The target is a DUF2249 domain-containing protein from Burkholderiales.

Target sequence: MNNDIQLDVRGLPPPEPMERVLELLPQINNGEKRLRMLIDREPLPLFRILESEQFEYSIRKQPDYSYEVIIWKKA

Starting nanobody, numbered sequentially along the chain: QVQLQESGGGSVQAGGSLKLSCAASGRTFSDLYMGWFRQAPGQDREFVATITTSGYTNYADSVKGRFTISRDNAKNTGYLQMNSLKPEDTAVYYCAASLTMTSRSTAGFDYWGQGTQVTVSS

A model of the two together, with the target as the first chain:
Amino acid sequence: MNNDIQLDVRGLPPPEPMERVLELLPQINNGEKRLRMLIDREPLPLFRILESEQFEYSIRKQPDYSYEVIIWKKA
Amino acid sequence: QVQLQESGGGSVQAGGSLKLSCAASGRTFSDLYMGWFRQAPGQDREFVATITTSGYTNYADSVKGRFTISRDNAKNTGYLQMNSLKPEDTAVYYCAASLTMTSRSTAGFDYWGQGTQVTVSS
Repeated sequence: MNNDIQLDVRGLPPPEPMERVLELLPQINNGEKRLRMLIDREPLPLFRILESEQFEYSIRKQPDYSYEVIIWKKA
Repeated sequence: QVQLQESGGGSVQAGGSLKLSCAASGRTFSDLYMGWFRQAPGQDREFVATITTSGYTNYADSVKGRFTISRDNAKNTGYLQMNSLKPEDTAVYYCAASLTMTSRSTAGFDYWGQGTQVTVSS
């Protein structure tokens, strides 16, 4: 997607992945961009935050057993 | 390729309970996100509940506190326990599964069962 912000946090220990994604959420809050994240584990604490702040997300388990999470603002 | 078959639907009076099952074949169920969706006559298919591969659950506000989604990966089966049923819960219930899930949406689910009818009479 033309407006995707890319974030790769595979290999980073907690809490770094959460801190990195939270720093970027303000950039997608206006609904013009999506955040595409690669991460080693299902980010369950993040799902709670996204739901409470009116973001939508998709998650896909990758062939290498990491996860791709795409995050965007609910229209 | 995944094949899904729902069971456990039927008719019940308001206040009653039903437990739906979704049997999966053709791929290891533990790798899949799973959800339950429903469609009443004349309406779009709506989100009911989802469960991630690690067990994180999410529910539509209209069923929260009354319905419980669960999974038994050893049996390749997902479940929806429906308690305190209301006439408004009357619908065809669909199981969905995929390597991908989109929050609170049919989007991203590749595999669907044929549906099971749930009818709640007043």

All structures and binding changes here are computed predictions, not measurements.

The first design is T100E, in the binder's CDR3, where threonine lies against the target's R60 and hydrogen bonds to it. Following T100E, predicted binding is essentially unaltered, so the starting sequence remains the parent (the best design so far). Glutamate forms a salt bridge with R60, while the binder's T102 shifts from the target's W72 to S58. The charge pair may simply be worth no more than the hydrogen bond it replaces.

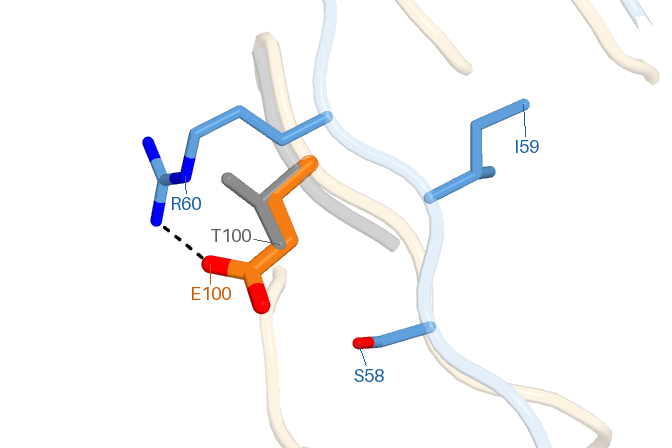
T100E beside the target's S58, I59 and R60, with the old side chain in gray, the new one in orange and target residues in blue. Throughout, dashed lines are the polar contacts of just the one model drawn; the discussion ignores those that don't recur across predictions.

Y56V changes a CDR2 tyrosine that rests on the target's helical residues L44, F47, R48 and E51 and hydrogen bonds to E51. With Y56V, the binder's modelled hold on the target loosens drastically. No reliable complex is predicted. Short, branched valine presumably cannot span that surface, and it has no hydroxyl to offer E51.

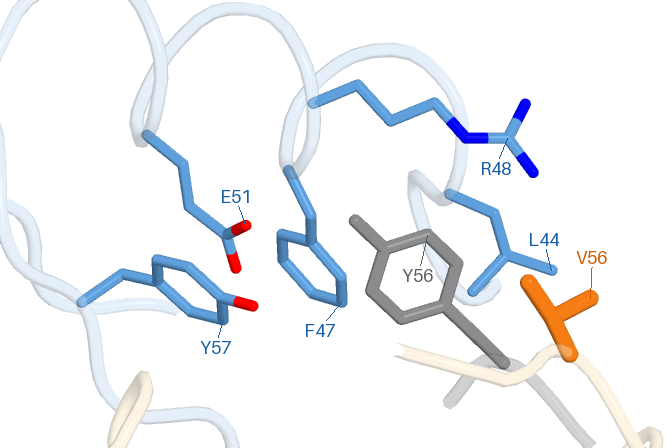
Y56V with the target's L44, F47, R48, E51 and Y57.

In CDR1, Y33H replaces a tyrosine that contacts the target's E42 and I59 and hydrogen bonds to E42. The substitution seems strongly unfavorable to predicted binding, and it is dropped. The model cannot place this binder with confidence. Histidine keeps a ring, but a smaller and more polar one, probably a poor partner for the hydrocarbon side chain of I59.

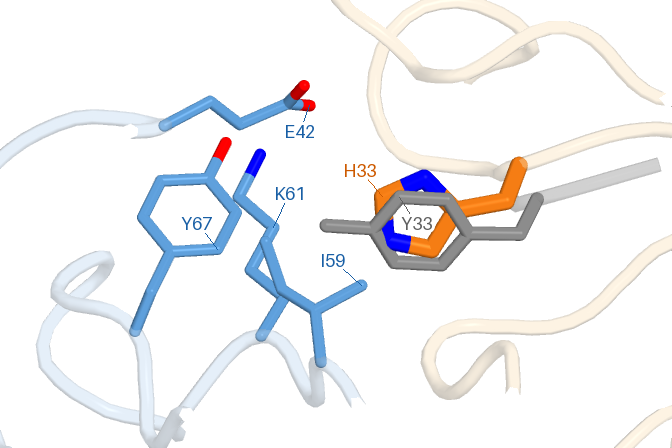
Y33H with the target's E42, I59, K61 and Y67.

T100R returns to the threonine that touches the target's R60. Its computed effect on binding is neutral, and the parent stays. Arginine still lies along R60 despite the like charges, though the binder's T53 loses its backbone hydrogen bond to the target's E42 and M101 loses side-chain contact with I59. Since both charges fare about equally, position 100 appears fairly indifferent to electrostatics.

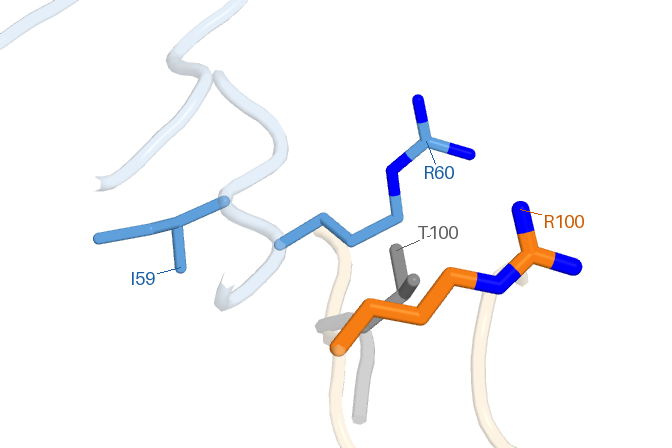
T100R with the target's I59 and R60.

Y33F/T52M/L99K/T100E touches all three CDRs. In the parent, Y33 and T52 hydrogen bond to the target's E42, Y33 also contacts I59, L99 pairs its backbone with that of K61, and T100 sits against R60. Following these substitutions, predicted binding is enhanced, and this design becomes the parent.

F33 now rests on the target's I59 and Y67, and M52 reaches across E42, F47 and Y57. K99 keeps the backbone bond, E100 stays against R60, and the binder's S54 settles onto E42 and L44. The binder's D31 loses its salt bridge to K61, and M101 its packing on I59. Trading polar bonds for broader hydrophobic contact plausibly helps, but no single substitution can take the credit, and T100E alone was neutral.

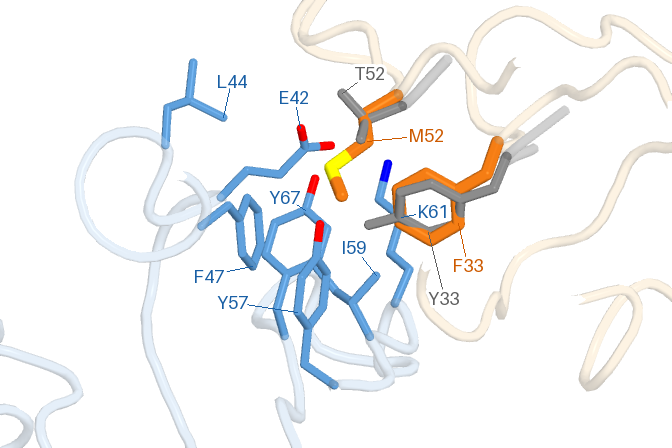
Y33F and T52M with the target's E42, L44, F47, Y57, I59, K61 and Y67.

D31H alters a CDR1 aspartate that now only grazes the target's K61. With D31H, the predicted hold is about unchanged, so aspartate stays. Histidine makes a hydrogen bond to K61, but a bond to a flexible lysine probably gains little over the contacts both residues can make with water.

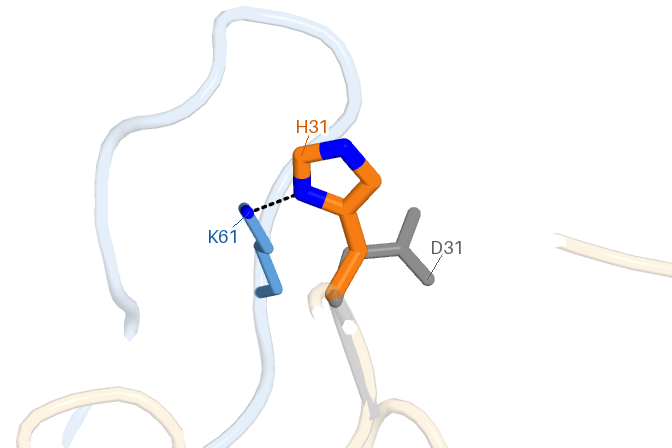
D31H beside the target's K61.

Next is F33V/Y56L/N58H/S103R. The binder's F33 sits on the target's I59 and Y67, Y56 covers the helix, N58 hydrogen bonds to E51, and S103 in CDR3 contacts Y57 and bonds to its backbone. In the parent, this combination seems highly unfavorable to modelled binding. No dependable pose emerges. Removing both aromatic rings is a likely cause, given the earlier results at 33 and 56, but the substitutions cannot be judged separately.

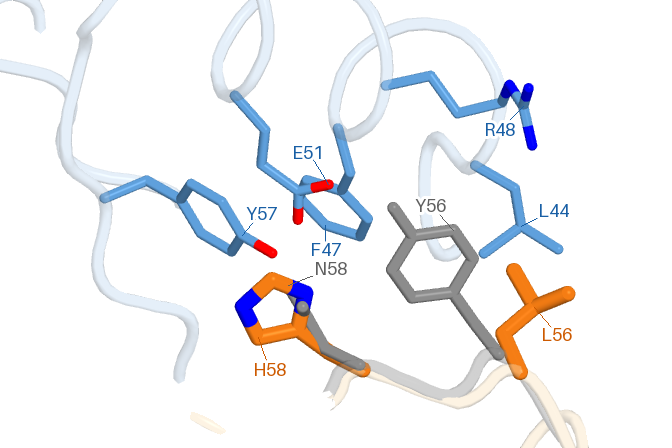
Y56L and N58H laid onto the parent's pose, with the target's L44, F47, R48, E51 and Y57.

S98G removes the side chain of a CDR3 serine that has no consistent contact with the target. The predicted effect on binding is positive, and G98 is carried forward. Glycine makes no steady contact either, so the contacts do not explain the gain. Its extra backbone freedom might help the following residues line up with the target's strand.

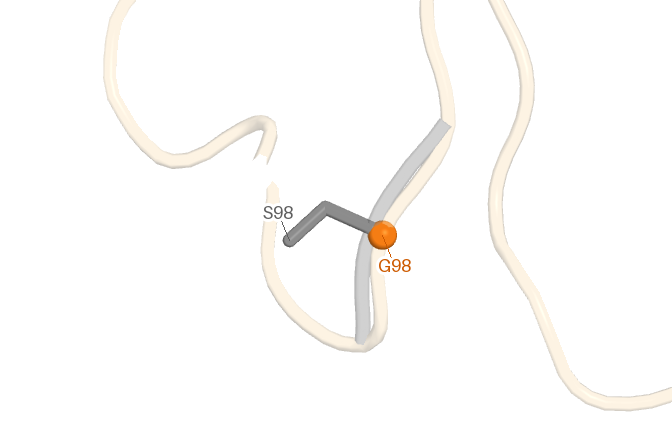
S98G, with no target residue close enough to be drawn.

N58W puts tryptophan in place of the CDR2 asparagine that hydrogen bonds to the target's E51. Following N58W, predicted binding is sharply reduced, and asparagine stays. The model finds no convincing complex. A large indole may not fit where the small amide does, and would probably disrupt the bond to E51.

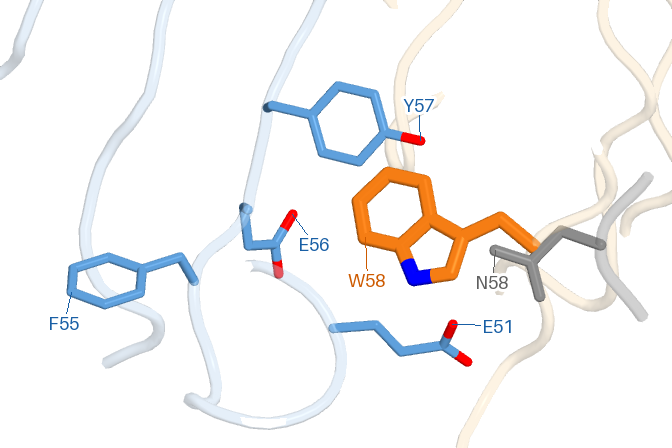
N58W with the target's E51, F55, E56 and Y57.

S103V changes the CDR3 serine that lies against the target's Y57 and bonds to its backbone through both main chain and side chain. With S103V, the modelled hold tightens, making this the new parent. Valine gives up the side-chain bond but keeps the backbone pairing and packs against E51, E56 and Y57. In CDR1, D31 gains a backbone hydrogen bond to the target's K61, and F33 also reaches K61. Valine favors extended backbones and offers more nonpolar surface, both of which should suit a strand edge.

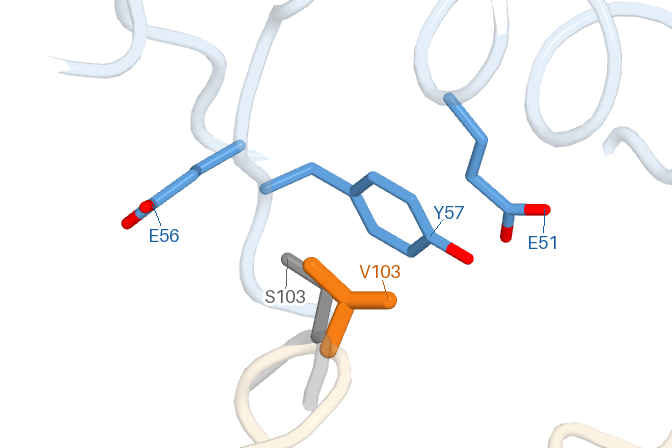
S103V with the target's E51, E56 and Y57.

One residue back, T102L replaces a threonine that leans on the target's W72. The substitution seems unfavorable to predicted binding and is not kept. Leucine retains W72 and adds S58, so the loss is not evident from the contacts. Threonine, branched next to the backbone like valine, may be better at keeping this segment extended.

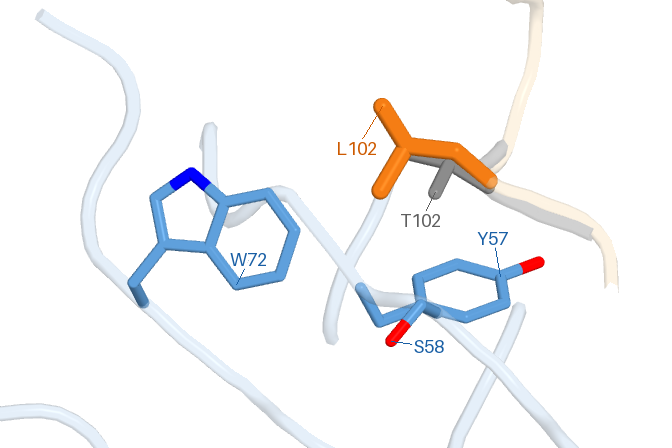
T102L with the target's Y57, S58 and W72.

S54D/K99L/E100R/A107E combines one CDR2 substitution with three in CDR3. The binder's S54 hydrogen bonds to the target's E42 and touches L44, K99 pairs with the K61 backbone, E100 now forms a salt bridge with R60, and A107 has no regular partner. The computed effect on binding is negative, so the parent stands.

D54 keeps its backbone bond to E42 but loses the side-chain one and puts two negative charges together. L99 preserves the backbone pairing, R100 touches R60 without a salt bridge, and E107 stays out of contact. CDR1 also loses the D31 backbone bond and F33 packing with K61. Repulsion at 54 is a reasonable suspect, since arginine at 100 was tolerated earlier, but it is not tested alone.

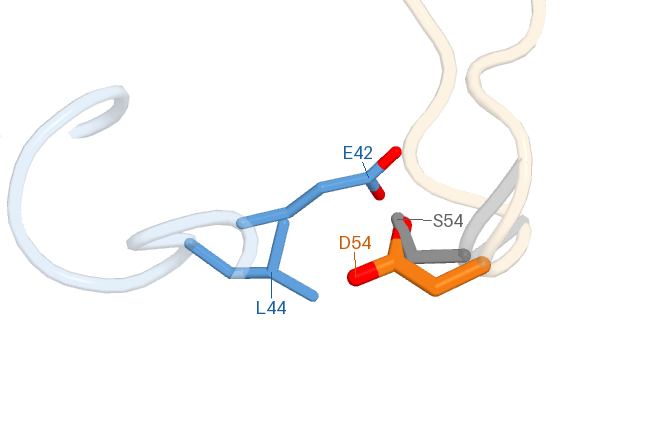
S54D with the target's E42 and L44.

V103F enlarges the valine that contacts the target's E51, E56 and Y57. Following V103F, predicted binding is much the same, and valine is retained. Phenylalanine keeps the backbone pairing and the contacts with E51 and Y57, but not E56. The site apparently accepts nonpolar side chains of different sizes without rewarding extra bulk.

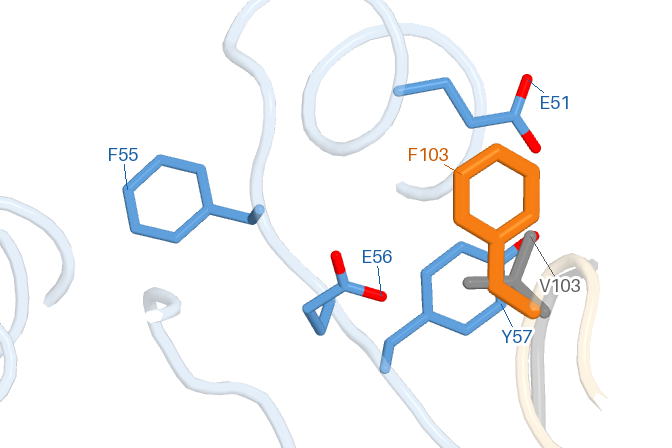
V103F with the target's E51, F55, E56 and Y57.

F33A strips the ring from the CDR1 residue resting on the target's I59, K61 and Y67. With F33A, the predicted hold loosens severely. No trustworthy pose remains, presumably because a methyl group cannot fill the space. Together with the histidine result, this suggests that position 33 needs a large, mostly nonpolar ring.

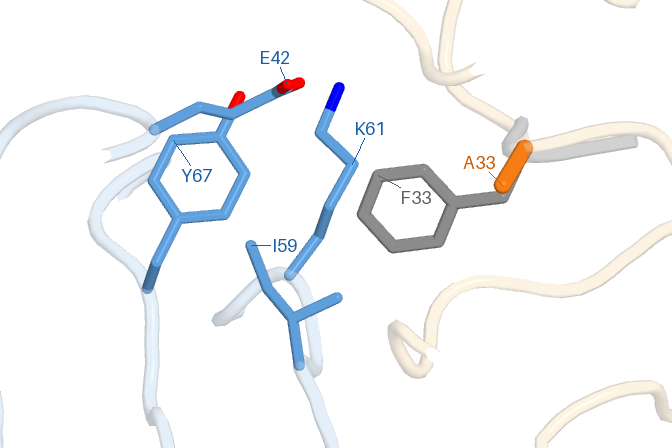
F33A laid onto the parent's pose, with the target's E42, I59, K61 and Y67.

M101K changes a CDR3 methionine whose only steady contact is a backbone hydrogen bond with the target's I59. This substitution seems very unfavorable to computed binding, and methionine stays. The backbone bond survives, while the D31 backbone bond and F33 packing with the target's K61 disappear. Those losses hardly explain so large a drop. Methionine packed against I59 in the starting design, so lysine may be bringing a charge into a hydrophobic spot where it is poorly solvated.

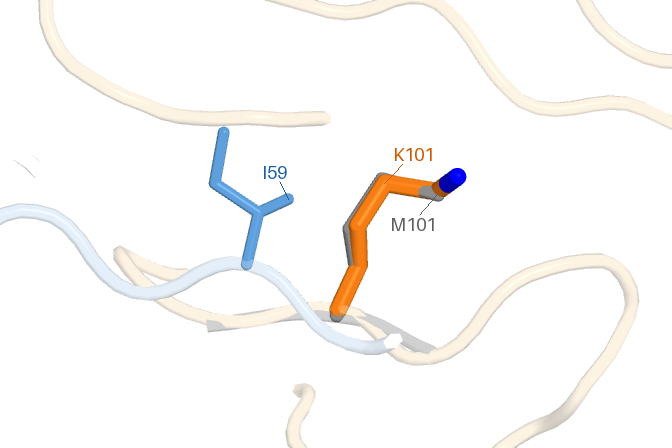
M101K beside the target's I59.

Y56H revisits the tyrosine that covers the target's L44, F47 and R48 and bonds to E51. The predicted effect on binding is negative, and the parent is kept. Histidine still bonds to E51 and touches L44 and F47, but no longer packs on R48. The hydrogen bond alone seems insufficient without tyrosine's reach and surface.

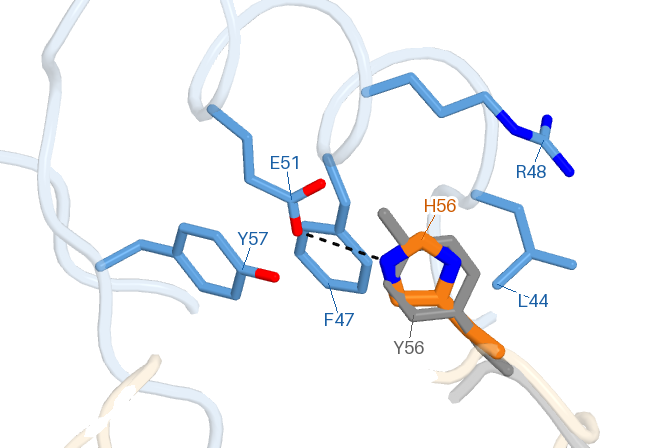
Y56H with the target's L44, F47, R48, E51 and Y57.

Y56I puts an aliphatic side chain on the same stretch of helix. Following Y56I, predicted binding is reduced, so tyrosine stays. Isoleucine contacts the target's E42, L44 and F47 but misses R48 and E51. The binder's T53 gains a hydrogen bond to the target's Y67, while M52 loses Y57, and the D31 backbone bond and F33 packing with K61 are lost. Of the residues tried here, only tyrosine appears to combine broad packing with the E51 bond.

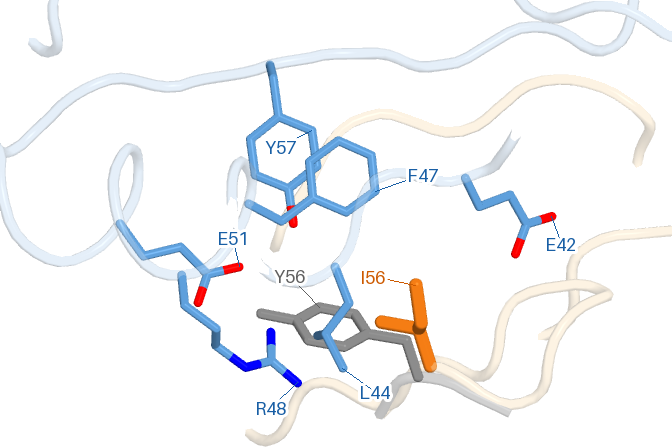
Y56I with the target's E42, L44, F47, R48, E51 and Y57.

The best design overall carries Y33F/T52M/S98G/L99K/T100E/S103V. It is predicted to bind far better than the starting nanobody, with a confidently modelled interface.

Final sequence: QVQLQESGGGSVQAGGSLKLSCAASGRTFSDLFMGWFRQAPGQDREFVATIMTSGYTNYADSVKGRFTISRDNAKNTGYLQMNSLKPEDTAVYYCAAGKEMTVRSTAGFDYWGQGTQVTVSS

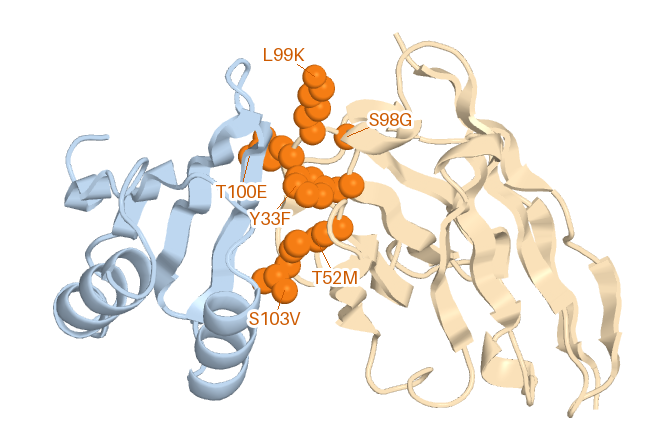
The whole final complex, with the target in pale blue, the binder in pale orange and side chains that differ from the start as orange spheres.

For this target, the predictions favor a binder that pairs with a strand edge and covers the hydrophobic surface beside it. The binder's positions 99, 101 and 103 make backbone bonds to the target's K61, I59 and Y57. That segment does best with glycine at 98, methionine rather than lysine at 101, threonine rather than leucine at 102, and nonpolar valine or phenylalanine at 103.

The surface is covered by a large aromatic at the binder's 33, over the target's I59 and Y67, and by tyrosine at 56, across L44, F47 and R48. Methionine at 52 fits between them, though it was only tested with other substitutions. Small neutral polar residues serve the target's acids, with the binder's T53 and S54 bonding to E42, and N58 joining Y56 at E51.

The predictions argue against shrinking 33 or 56, adding tryptophan's bulk at 58, placing a positive charge at 101 and, less certainly, placing an acid at 54. Changing the charge at 31 or 100, opposite the target's K61 and R60, is expected to make little difference.